# Nanobody design against a Butyrivibrio calcineurin-like phosphoesterase

The target is a calcineurin-like phosphoesterase superfamily protein from an unclassified Butyrivibrio.

Target sequence: MNYYTSDLHFECQEIFDRTNRPFKDLDEMKDVIIRNINETVSPNDTLYILGDIACADYDPTIELKEMNCAKVLIKGNHDARWMHHRHFRHQFEEIHSIKAVRENDTKIVLCHYPLAEWDGYWKGYWHFYGHIHNSTEGASLIMSKIKRTVNVGVDVNEFKPKTAAELMNIRKD

Starting nanobody, numbered sequentially along the chain: DVQLQESGGGLVQAGGSLRLSCAASGSTFPIVFAGWWRQAPGKEREFVARISSSGVTKLADSVKGRFTISIDSAENTLALQMNRLKPEDTAVYYCFAYFNGLYWGQGTQVTVSS

Backbone model:
């Protein structure tokens, strides 16, 4: 089973405050997010993280090791620093900037950034993205008008990883 | 400390078979899941196969139908049976295993000649 999440932002006070994350502090947020992952995603499954795991200057390798599942990274703008570190890279089964995955009878194009068009757009393929958190303006408004696009960020998914079926059901329009 | 030791690599003709093995030592925990990566010269590392301790598998599309992964959780060993080998399967093969953290080996060379 594939599960999707993004924008965990461990140790990032600015994001915590700006997105109004409903936790006591950064440590509680980290504990809840990791617990949600471990309660939802099994060792038989794959967790796709669409980037921005932690603050750009914080190495999240310890937190990644605590997630008891196979992981695939779709790189976000906060992850770039750690690409030079073997111990970080080796937490992931695969690392990509953009990737298409097969789910049921369709494909999903995964990218950290919201895309207005993607490979297979005209074939009815889906697009999963992060980056914009719980914003209601700018790119978020544009994406609301584009069919078969889903925000997988924790800020709009109860801080839990979701299956493609769950995410597609959220975006019925 | 946990150590993973690969074996079974070598030179084989196209269409041939090889069996890779990976033995884990130094862990007090059973393997939760394990698998194989490979890296060809000048290419990025690519996923090959994974198996959980319950026997659930995932294989890369490029090897489905040709490769079989298996695990002996009691012996902390895993194997990759590679059949109908092609020159594009030439790479260094690395095993990885999750116990209470993720560990990986030093790799074994597989060379498939035409």
């Amino acid at each position: 089973m594939n599960y999707y999440t993004s924008d965990l932002h461990f140790e990032c006070q600015e994001i915590f405050d700006r997105t109004n994350r409903p936790f006591k502090d950064l440590d509680e947020m980290k504990d809840v997010i990791i617990r949600n992952i471990n309660e939802t995603v099994s060792p038989n499954d794959t967790l796709y993280i669409l980037g921005d795991i932690a603050c750009a200057d914080y190495d999240p390798t310890i937190e990644l090791k605590e997630m008891n599942c196979a992981k695939v990274l779709i790189k976000g703008n906060h992850d770039a620093r750690w690409m030079h570190h073997r111990h970080f890279r080796h937490q992931f089964e695969e690392i990509h900037s953009i990737k298409a995955v097969r789910e049921n009878d369709t494909k999903i194009v995964l990218c950290h950034y919201p895309l207005a068009e993607w490979d297979g757009y005209w074939k009815g393929y889906w697009h999963f993205y992060g980056h914009i958190h719980n914003s209601t303006e700018g790119a978020s408004l544009i994406m609301s008008k584009i069919k078969r696009t889903v925000n997988v960020g924790v800020d709009v998914n109860e801080f839990k990883p979701k299956t493609a079926a769950e995410l597609m059901n959220i975006r019925k329009d | 400390d946990v150590q993973l030791q690969e074996s079974g690599g070598g030179l084989v003709q196209a269409g041939g078979s090889l069996r890779l093995s990976c033995a884990a030592s130094g862990s007090t925990f059973p393997i939760v899941f394990a698998g194989w990566w490979r890296q060809a010269p000048g290419k990025e590392r690519e996923f090959v196969a994974r198996i959980s301790s319950s026997g659930v598998t995932k294989l890369a599309d490029s090897v489905k139908g040709r490769f079989t992964i298996s695990i002996d959780s009691a012996e902390n060993t895993l194997a990759l049976q590679m059949n109908r080998l092609k020159p594009e399967d030439t790479a260094v093969y690395y095993c990885f295993a999750y116990f209470n953290g993720l560990y990986w080996g030093q790799g074994t060379q597989v060379t498939v000649s035409s």

Every structure and every outcome below is computed by a model, and nothing here has been measured at the bench.

## 1. Phe33 and Tyr98

This round puts methionine in place of Phe33 in CDR1 and tryptophan in place of Tyr98 in CDR3. The pair ranks far worse than the starting design, which stays the current lead. In the lead, Phe33 lies against the target's Pro43, Cys69 and Ala70, while Tyr98 packs on Asn68 and hydrogen-bonds to it and to the backbone of Lys65. With both edits in, the model no longer places the binder confidently, so the new contacts can't be read. Methionine gives up an aromatic ring and tryptophan adds bulk; either could be the cause, and the pair doesn't separate them.

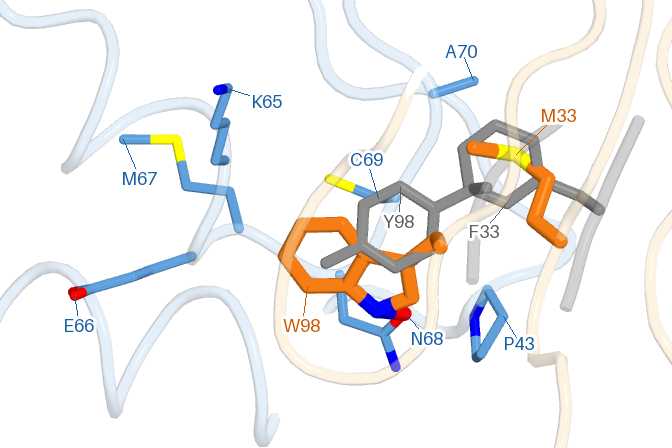
Methionine at 33 and tryptophan at 98, with old side chains gray, new ones orange and the target's Pro43, Lys65, Glu66, Met67, Asn68, Cys69 and Ala70 blue. Each close-up shows one of several predicted models, with close polar atoms joined by dashes; the discussion ignores those that don't recur across predictions.

## 2. Phe33 and Leu102

Methionine again takes the place of Phe33, now with isoleucine in place of Leu102 in CDR3. Predicted affinity falls steeply, and the lead is unchanged. Leu102 starts out packed on the target's Gln91, and Phe33 on Pro43, Cys69 and Ala70. Neither replacement has a reliable modelled position. Isoleucine is about as greasy as leucine but branched differently, so a change of shape may matter here, as may the lost ring at 33. Methionine has now been in two failing pairs, which is suggestive but not proof against it.

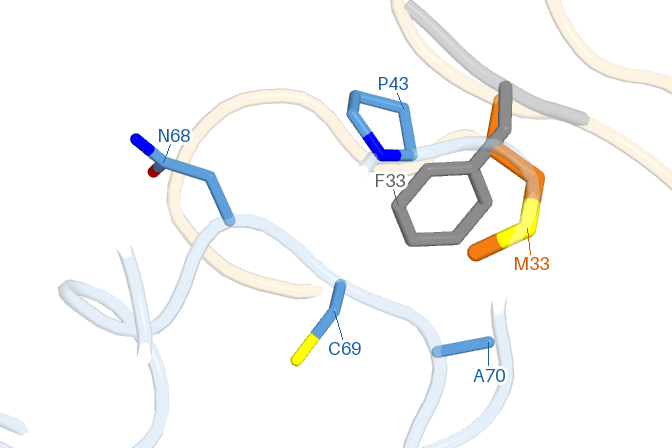
Methionine in place of Phe33, laid onto the earlier design's pose, near the target's Pro43, Asn68, Cys69 and Ala70.

## 3. Ser52 and Phe96

Here histidine stands in place of Ser52 in CDR2, and tyrosine in place of Phe96 in CDR3. The double edit is predicted to be very harmful and is not kept. Ser52 is a small polar residue that packs on the target's Asn44 and hydrogen-bonds to it. Phe96 has no steady contact with the target, so its edit has no visible interface role to disturb. Histidine is much larger than serine, and crowding beside Asn44 is a plausible reason for the drop, but the modelled complex is too uncertain to show it.

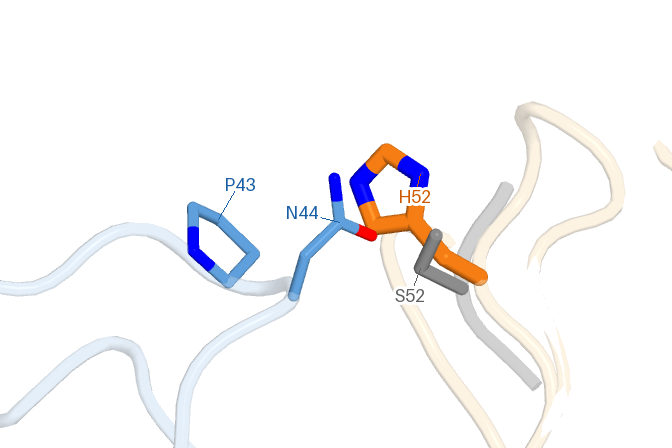
Histidine in place of Ser52, with the target's Pro43 and Asn44.

## 4. Phe33 and Val56

The edits are glycine in place of Phe33 and alanine in place of Val56 in CDR2. Together they rank far worse, leaving the starting design in the lead. Both remove nonpolar surface: Phe33 covers the target's Pro43, Cys69 and Ala70, and Val56 rests on Asn44. Glycine has no side chain with which to replace the ring, so the larger loss is probably at 33. No trustworthy pose is left to confirm that, and the share due to Val56 stays unknown.

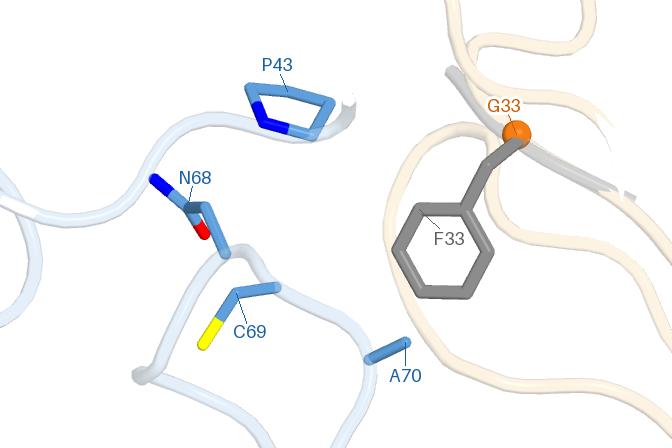
Glycine in place of Phe33, laid onto the earlier design's pose, with the target's Pro43, Asn68, Cys69 and Ala70.

## 5. Asn100 and Leu102

Phenylalanine goes in at two CDR3 positions, in place of Asn100 and in place of Leu102. This design ranks better and becomes the current lead, so both edits carry forward. Asn100 had only a marginal contact with the target's Lys65; Phe100 now packs on Glu66. At 102, contact with Gln91 grows to include His90. Elsewhere, Tyr98 gains hydrogen bonds to the backbone of Leu64 and Met67 but loses its packing on Asn68, and framework residues Trp37 and Trp104 each lose a contact with His90. Added aromatic surface is the likely benefit, though the two edits can't be credited separately.

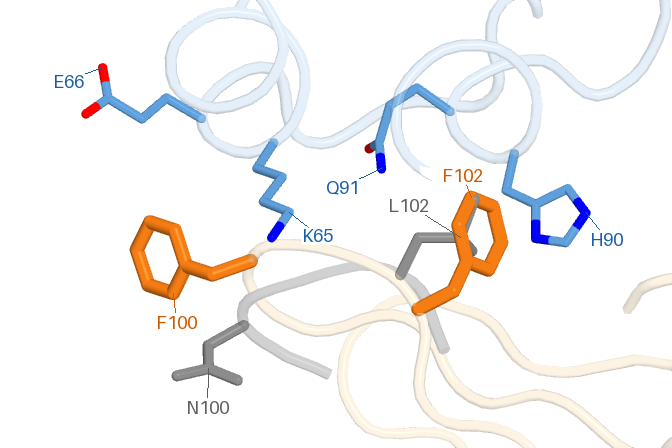
Phenylalanine in place of both Asn100 and Leu102, with the target's Lys65, Glu66, His90 and Gln91.

## 6. Phe33

A single edit places isoleucine in place of Phe33. It ranks far worse than the current lead and is dropped. In this lead, Phe33 packs on the target's Cys69 and Ala70, and the model finds no dependable arrangement once isoleucine is there. Because nothing else changes, the loss belongs to this position. Isoleucine is nonpolar too, so greasiness alone doesn't seem to be enough; the broad, flat ring of phenylalanine is probably what the site needs.

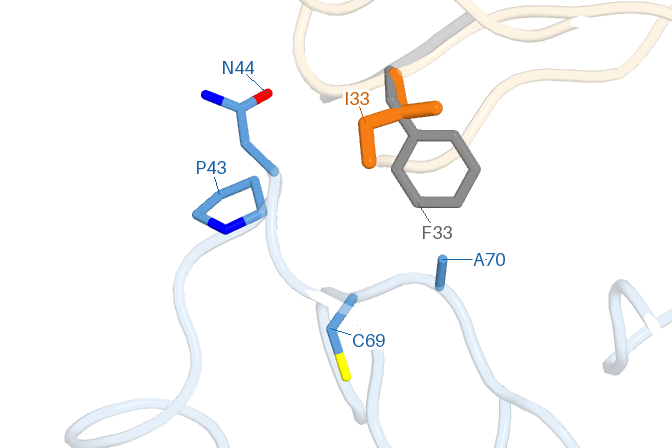
Isoleucine in place of Phe33, with the target's Pro43, Asn44, Cys69 and Ala70.

## 7. Val32 and Phe100

Serine replaces Val32 in CDR1, and tryptophan takes the place of Phe100. Predicted affinity rises, and the design is the new current lead with both edits retained. Ser32 still packs on the target's Pro43, as Val32 did, and adds a hydrogen bond to Asn68. Trp100 keeps the packing on Glu66, and the unchanged Phe33 regains contact with Pro43. A small polar residue beside a polar asparagine makes sense, as does a larger aromatic at 100, but the gain is shared between them.

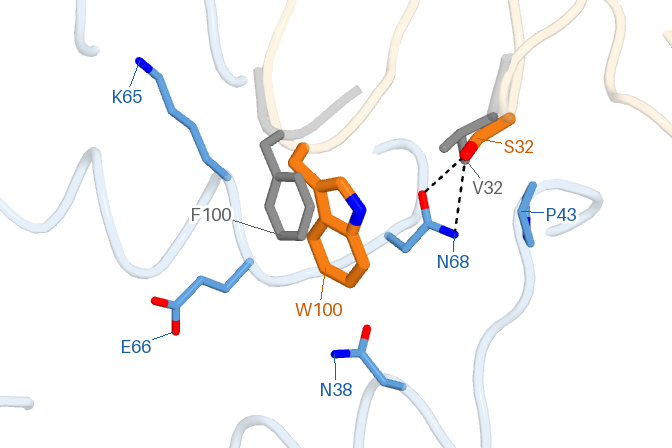
Tryptophan in place of Phe100 and serine in place of Val32, with the target's Asn38, Pro43, Lys65, Glu66 and Asn68.

## 8. Tyr98 and Trp100

Histidine in place of Tyr98 is combined with serine in place of Trp100. The result is predicted to bind much worse, and the lead stands. Tyr98 is now well connected: it packs on the target's Asn68 and hydrogen-bonds to Lys71 and to the backbone of Leu64, Lys65 and Met67. Trp100 packs on Glu66. Serine gives up nearly all of the tryptophan's surface, and histidine is a smaller, more polar ring than tyrosine. Either loss could weaken CDR3, and no confident placement remains to tell which does.

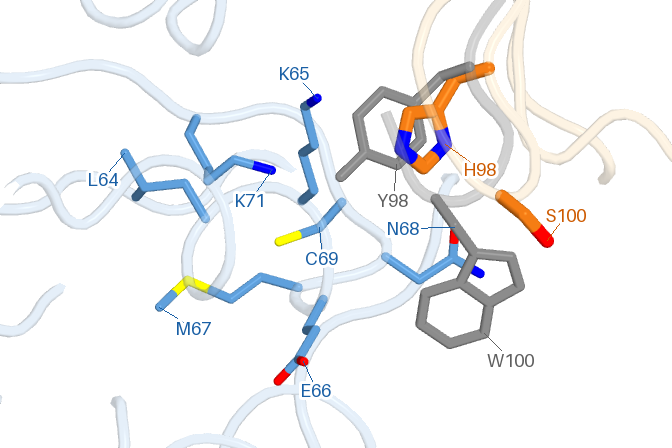
Histidine at 98 and serine at 100, laid onto the earlier design's pose, with the target's Leu64, Lys65, Glu66, Met67, Asn68, Cys69 and Lys71.

## 9. Arg50 and Ser52

Two CDR2 residues change: asparagine in place of Arg50 and glutamine in place of Ser52. The pair ranks far worse and goes no further. Arg50 forms a salt bridge with the target's Glu93, hydrogen-bonds to Thr46 and packs on Ala70. Ser52 sits against Pro43 and Asn44, with a hydrogen bond to the latter. Asparagine is shorter and uncharged, so it can't keep the salt bridge, which is the likeliest cause. The longer glutamine may add to the damage, but the model's pose is too unsure to say.

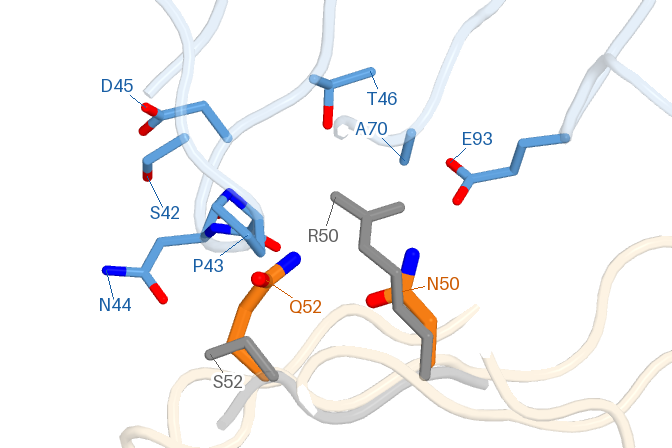
Asparagine at 50 and glutamine at 52, laid onto the earlier design's pose, with the target's Ser42, Pro43, Asn44, Asp45, Thr46, Ala70 and Glu93.

## 10. Tyr98

Leucine alone goes in place of Tyr98. Predicted affinity falls sharply, so tyrosine stays in the lead. Its packing on the target's Asn68 and its hydrogen bonds to Lys71 and the backbone of Leu64, Lys65 and Met67 give way to an interface the model can't settle. Leucine has neither a ring nor a hydroxyl. This edit shows that leucine doesn't suit the position, but not which of those two features is missed.

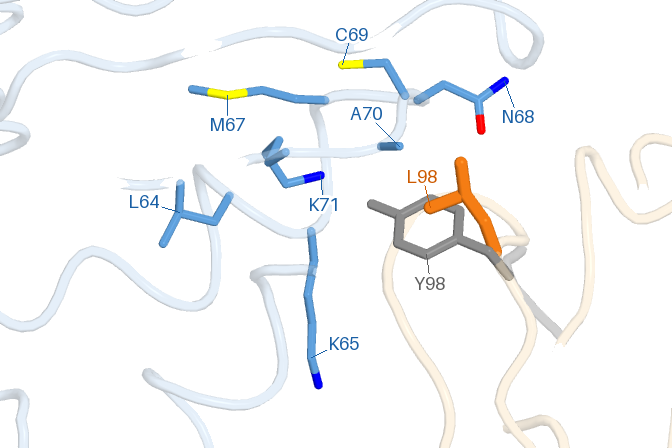
Leucine in place of Tyr98, with the target's Leu64, Lys65, Met67, Asn68, Cys69, Ala70 and Lys71.

## 11. Ser54 and Lys58

Leucine replaces two polar CDR2 residues, Ser54 and Lys58. The double edit is predicted to be strongly harmful, and the lead doesn't move. Ser54 hydrogen-bonds to the target's Asn44, and Lys58 forms a salt bridge with Glu93. Leucine can do neither, and it leaves the negative charge of Glu93 without this partner. That fits the size of the drop, although the two losses aren't separated and the new pose is unreliable.

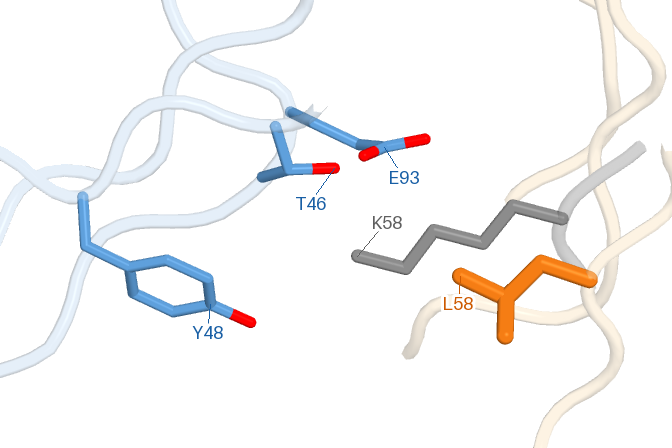
Leucine in place of Lys58, with the target's Thr46, Tyr48 and Glu93.

## 12. Tyr98 and Phe102

The round joins aspartate in place of Tyr98 to tyrosine in place of Phe102. It ranks far below the current lead. Tyr98 holds the same packing and hydrogen bonds as before, and Phe102 packs on the target's His90 and Gln91. Aspartate is small and charged, and even with the target's Lys65 and Lys71 nearby it seems unable to stand in for an aromatic side chain. Tyrosine at 102 is a milder change, but its own effect is hidden, as no firm pose comes back.

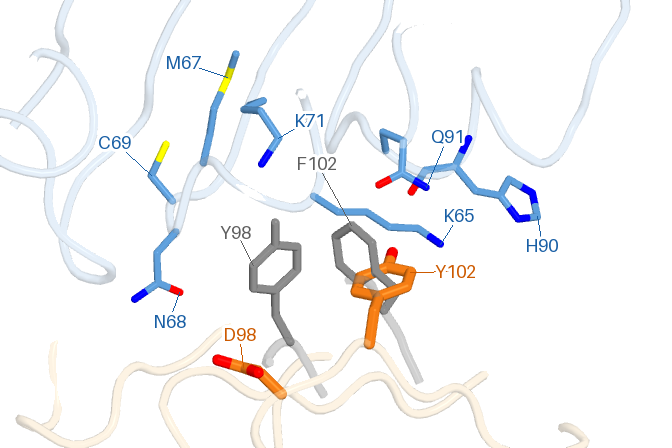
Aspartate at 98 and tyrosine at 102, laid onto the earlier design's pose, with the target's Lys65, Met67, Asn68, Cys69, Lys71, His90 and Gln91.

## 13. Phe33 and Ser52

Tryptophan in place of Phe33 comes with phenylalanine in place of Ser52. The computed ranking drops far below the lead, and neither edit is kept. Phe33 packs on the target's Pro43, Cys69 and Ala70; Ser52 touches Pro43 and Asn44 and hydrogen-bonds to Asn44. Both new side chains are bulkier than the old ones, and both positions share Pro43, so overcrowding is a reasonable guess. The binder's placement is too uncertain to test it.

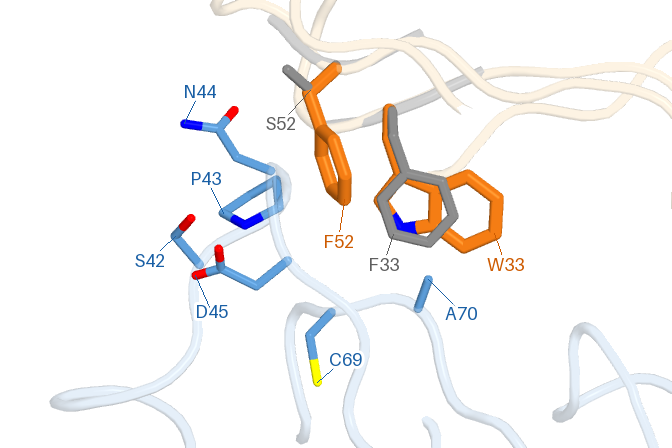
Phenylalanine at 52 and tryptophan at 33, laid onto the earlier design's pose, with the target's Ser42, Pro43, Asn44, Asp45, Cys69 and Ala70.

## 14. Ser54 and Phe102

Threonine goes in place of Ser54, and isoleucine in place of Phe102. The design ranks worse, though not by the wide margin of many other rounds, and the lead holds. This time the model gives a readable interface. Thr54 keeps the hydrogen bond to the target's Asn44, while Ile102 has only slight contact with His90 and Gln91. Tyr98 also loses its hydrogen bonds to Lys71 and the backbone of Leu64, and Trp100 loses its packing on Glu66. The contacts point to the missing ring at 102 more than to threonine, without isolating it.

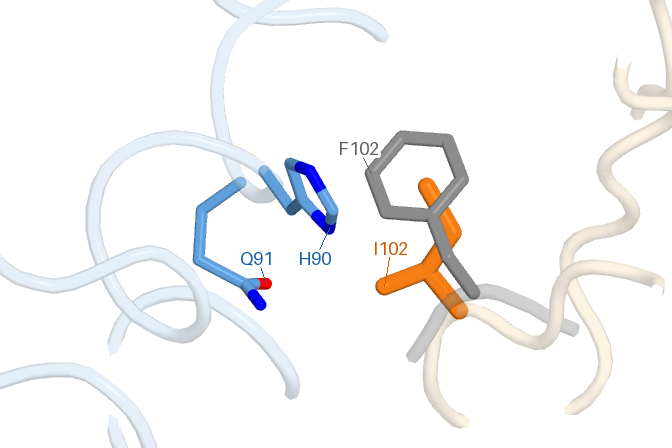
Isoleucine in place of Phe102, with the target's His90 and Gln91.

## 15. Lys58 and Trp100

Glutamine replaces Lys58, and phenylalanine returns in place of Trp100. The pair is predicted to bind far worse than the lead. Lys58 makes a salt bridge with the target's Glu93, and Trp100 packs on Glu66. Phenylalanine at 100 was part of an earlier lead, so the loss of positive charge at 58 is the stronger suspect. That remains an inference, because the edits come together and the pose is not dependable.

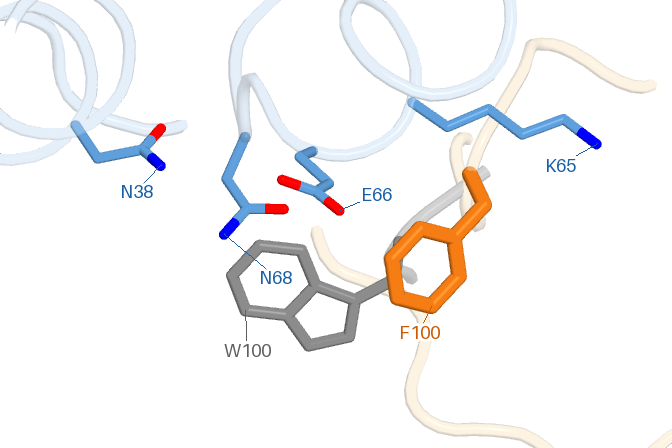
Phenylalanine in place of Trp100, with the target's Asn38, Lys65, Glu66 and Asn68.

## 16. Phe102

Glutamine alone is tried in place of Phe102. It ranks far worse, and phenylalanine stays. Phe102 packs on the target's His90 and Gln91, and the model loses its confident placement when the ring goes. Glutamine is polar and has no aromatic face, so it probably can't replace that packing, even next to polar neighbors.

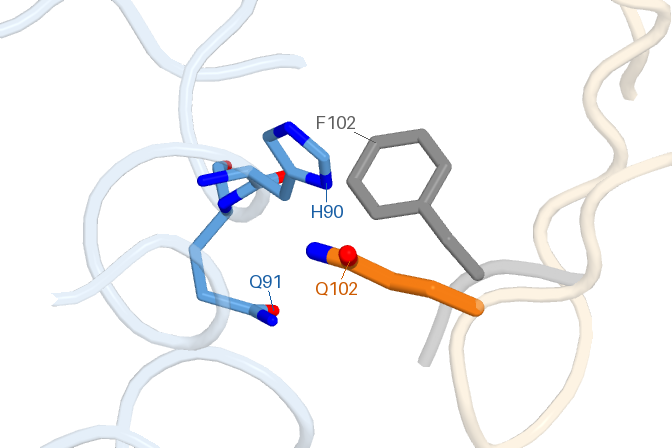
Glutamine in place of Phe102, laid onto the earlier design's pose, with the target's His90 and Gln91.

## 17. Tyr98

Phenylalanine goes in place of Tyr98, which amounts to removing one hydroxyl. The edit ranks better, and the design becomes the current lead. Tyr98's hydrogen bonds to the target's Lys71 and to the backbone of Leu64, Lys65 and Met67 all disappear, while Phe98 packs on Lys65 and Asn68. The ring therefore seems to matter more than the hydroxyl. Losing so many hydrogen bonds would not by itself suggest a gain, and the contacts don't fully explain it.

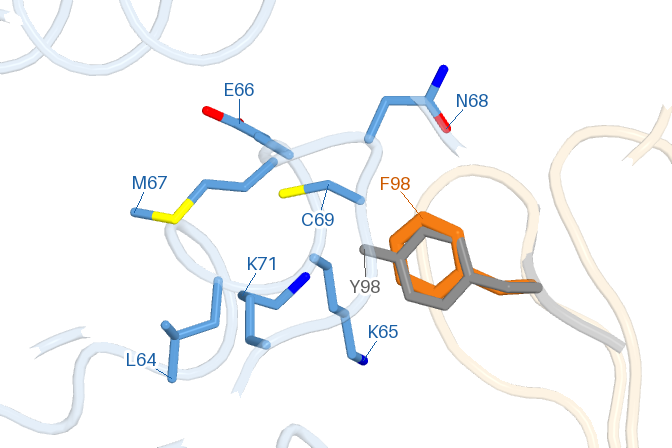
Phenylalanine in place of Tyr98, with the target's Leu64, Lys65, Glu66, Met67, Asn68, Cys69 and Lys71.

## 18. Phe102

Aspartate alone replaces Phe102. Predicted affinity falls far, and the lead is unchanged. The ring that packs on the target's His90 and Gln91 is exchanged for a short, negatively charged side chain, and the model finds no secure pose. As the only edit, it ties the loss to this position; the likely reason is the missing aromatic surface.

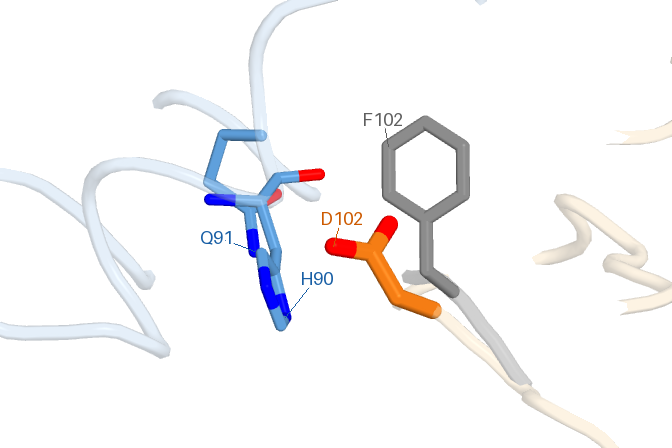
Aspartate in place of Phe102, laid onto the earlier design's pose, with the target's His90 and Gln91.

## Best design and what this target wants

The best design is the lead from round 17. It differs from the start by Ser32, Phe98, Trp100 and Phe102, ranks far better than the start, and has a confidently predicted interface.

Final sequence: DVQLQESGGGLVQAGGSLRLSCAASGSTFPISFAGWWRQAPGKEREFVARISSSGVTKLADSVKGRFTISIDSAENTLALQMNRLKPEDTAVYYCFAFFWGFYWGQGTQVTVSS

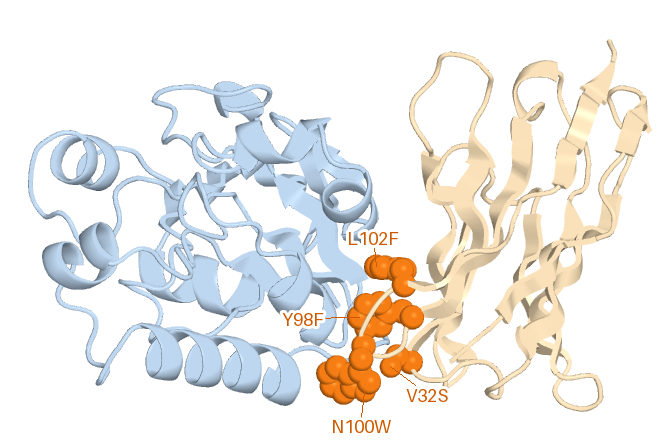
The whole final complex, with the target pale blue, the binder pale orange and the side chains that differ from the start shown as orange spheres.

The predictions favor an aromatic CDR3. Position 98 wants a ring without needing tyrosine's hydroxyl: phenylalanine ranks best, and leucine alone fails. Position 102 wants phenylalanine against the target's His90 and Gln91, since glutamine and aspartate each fail alone. Position 100 appears to favor a large aromatic near Glu66, though its edits always came with others.

In CDR1, Phe33 is best left alone. Isoleucine fails by itself, and methionine, glycine and tryptophan fail in pairs. Serine at 32 suits the spot beside the target's Pro43 and Asn68, but its gain is shared with Trp100.

CDR2 seems to need its polar and charged residues. Arg50 and Lys58 both pair with the target's Glu93, and every design that drops either charge ranks far worse. Ser52 and Ser54 hydrogen-bond to Asn44; larger residues at 52 fail each time, while threonine at 54 at least keeps its bond. All of these CDR2 edits were paired, so the lessons are cautious ones. The things to avoid are trading CDR3 rings for small, polar or charged side chains, removing the positive charges facing Glu93, and adding bulk at 52.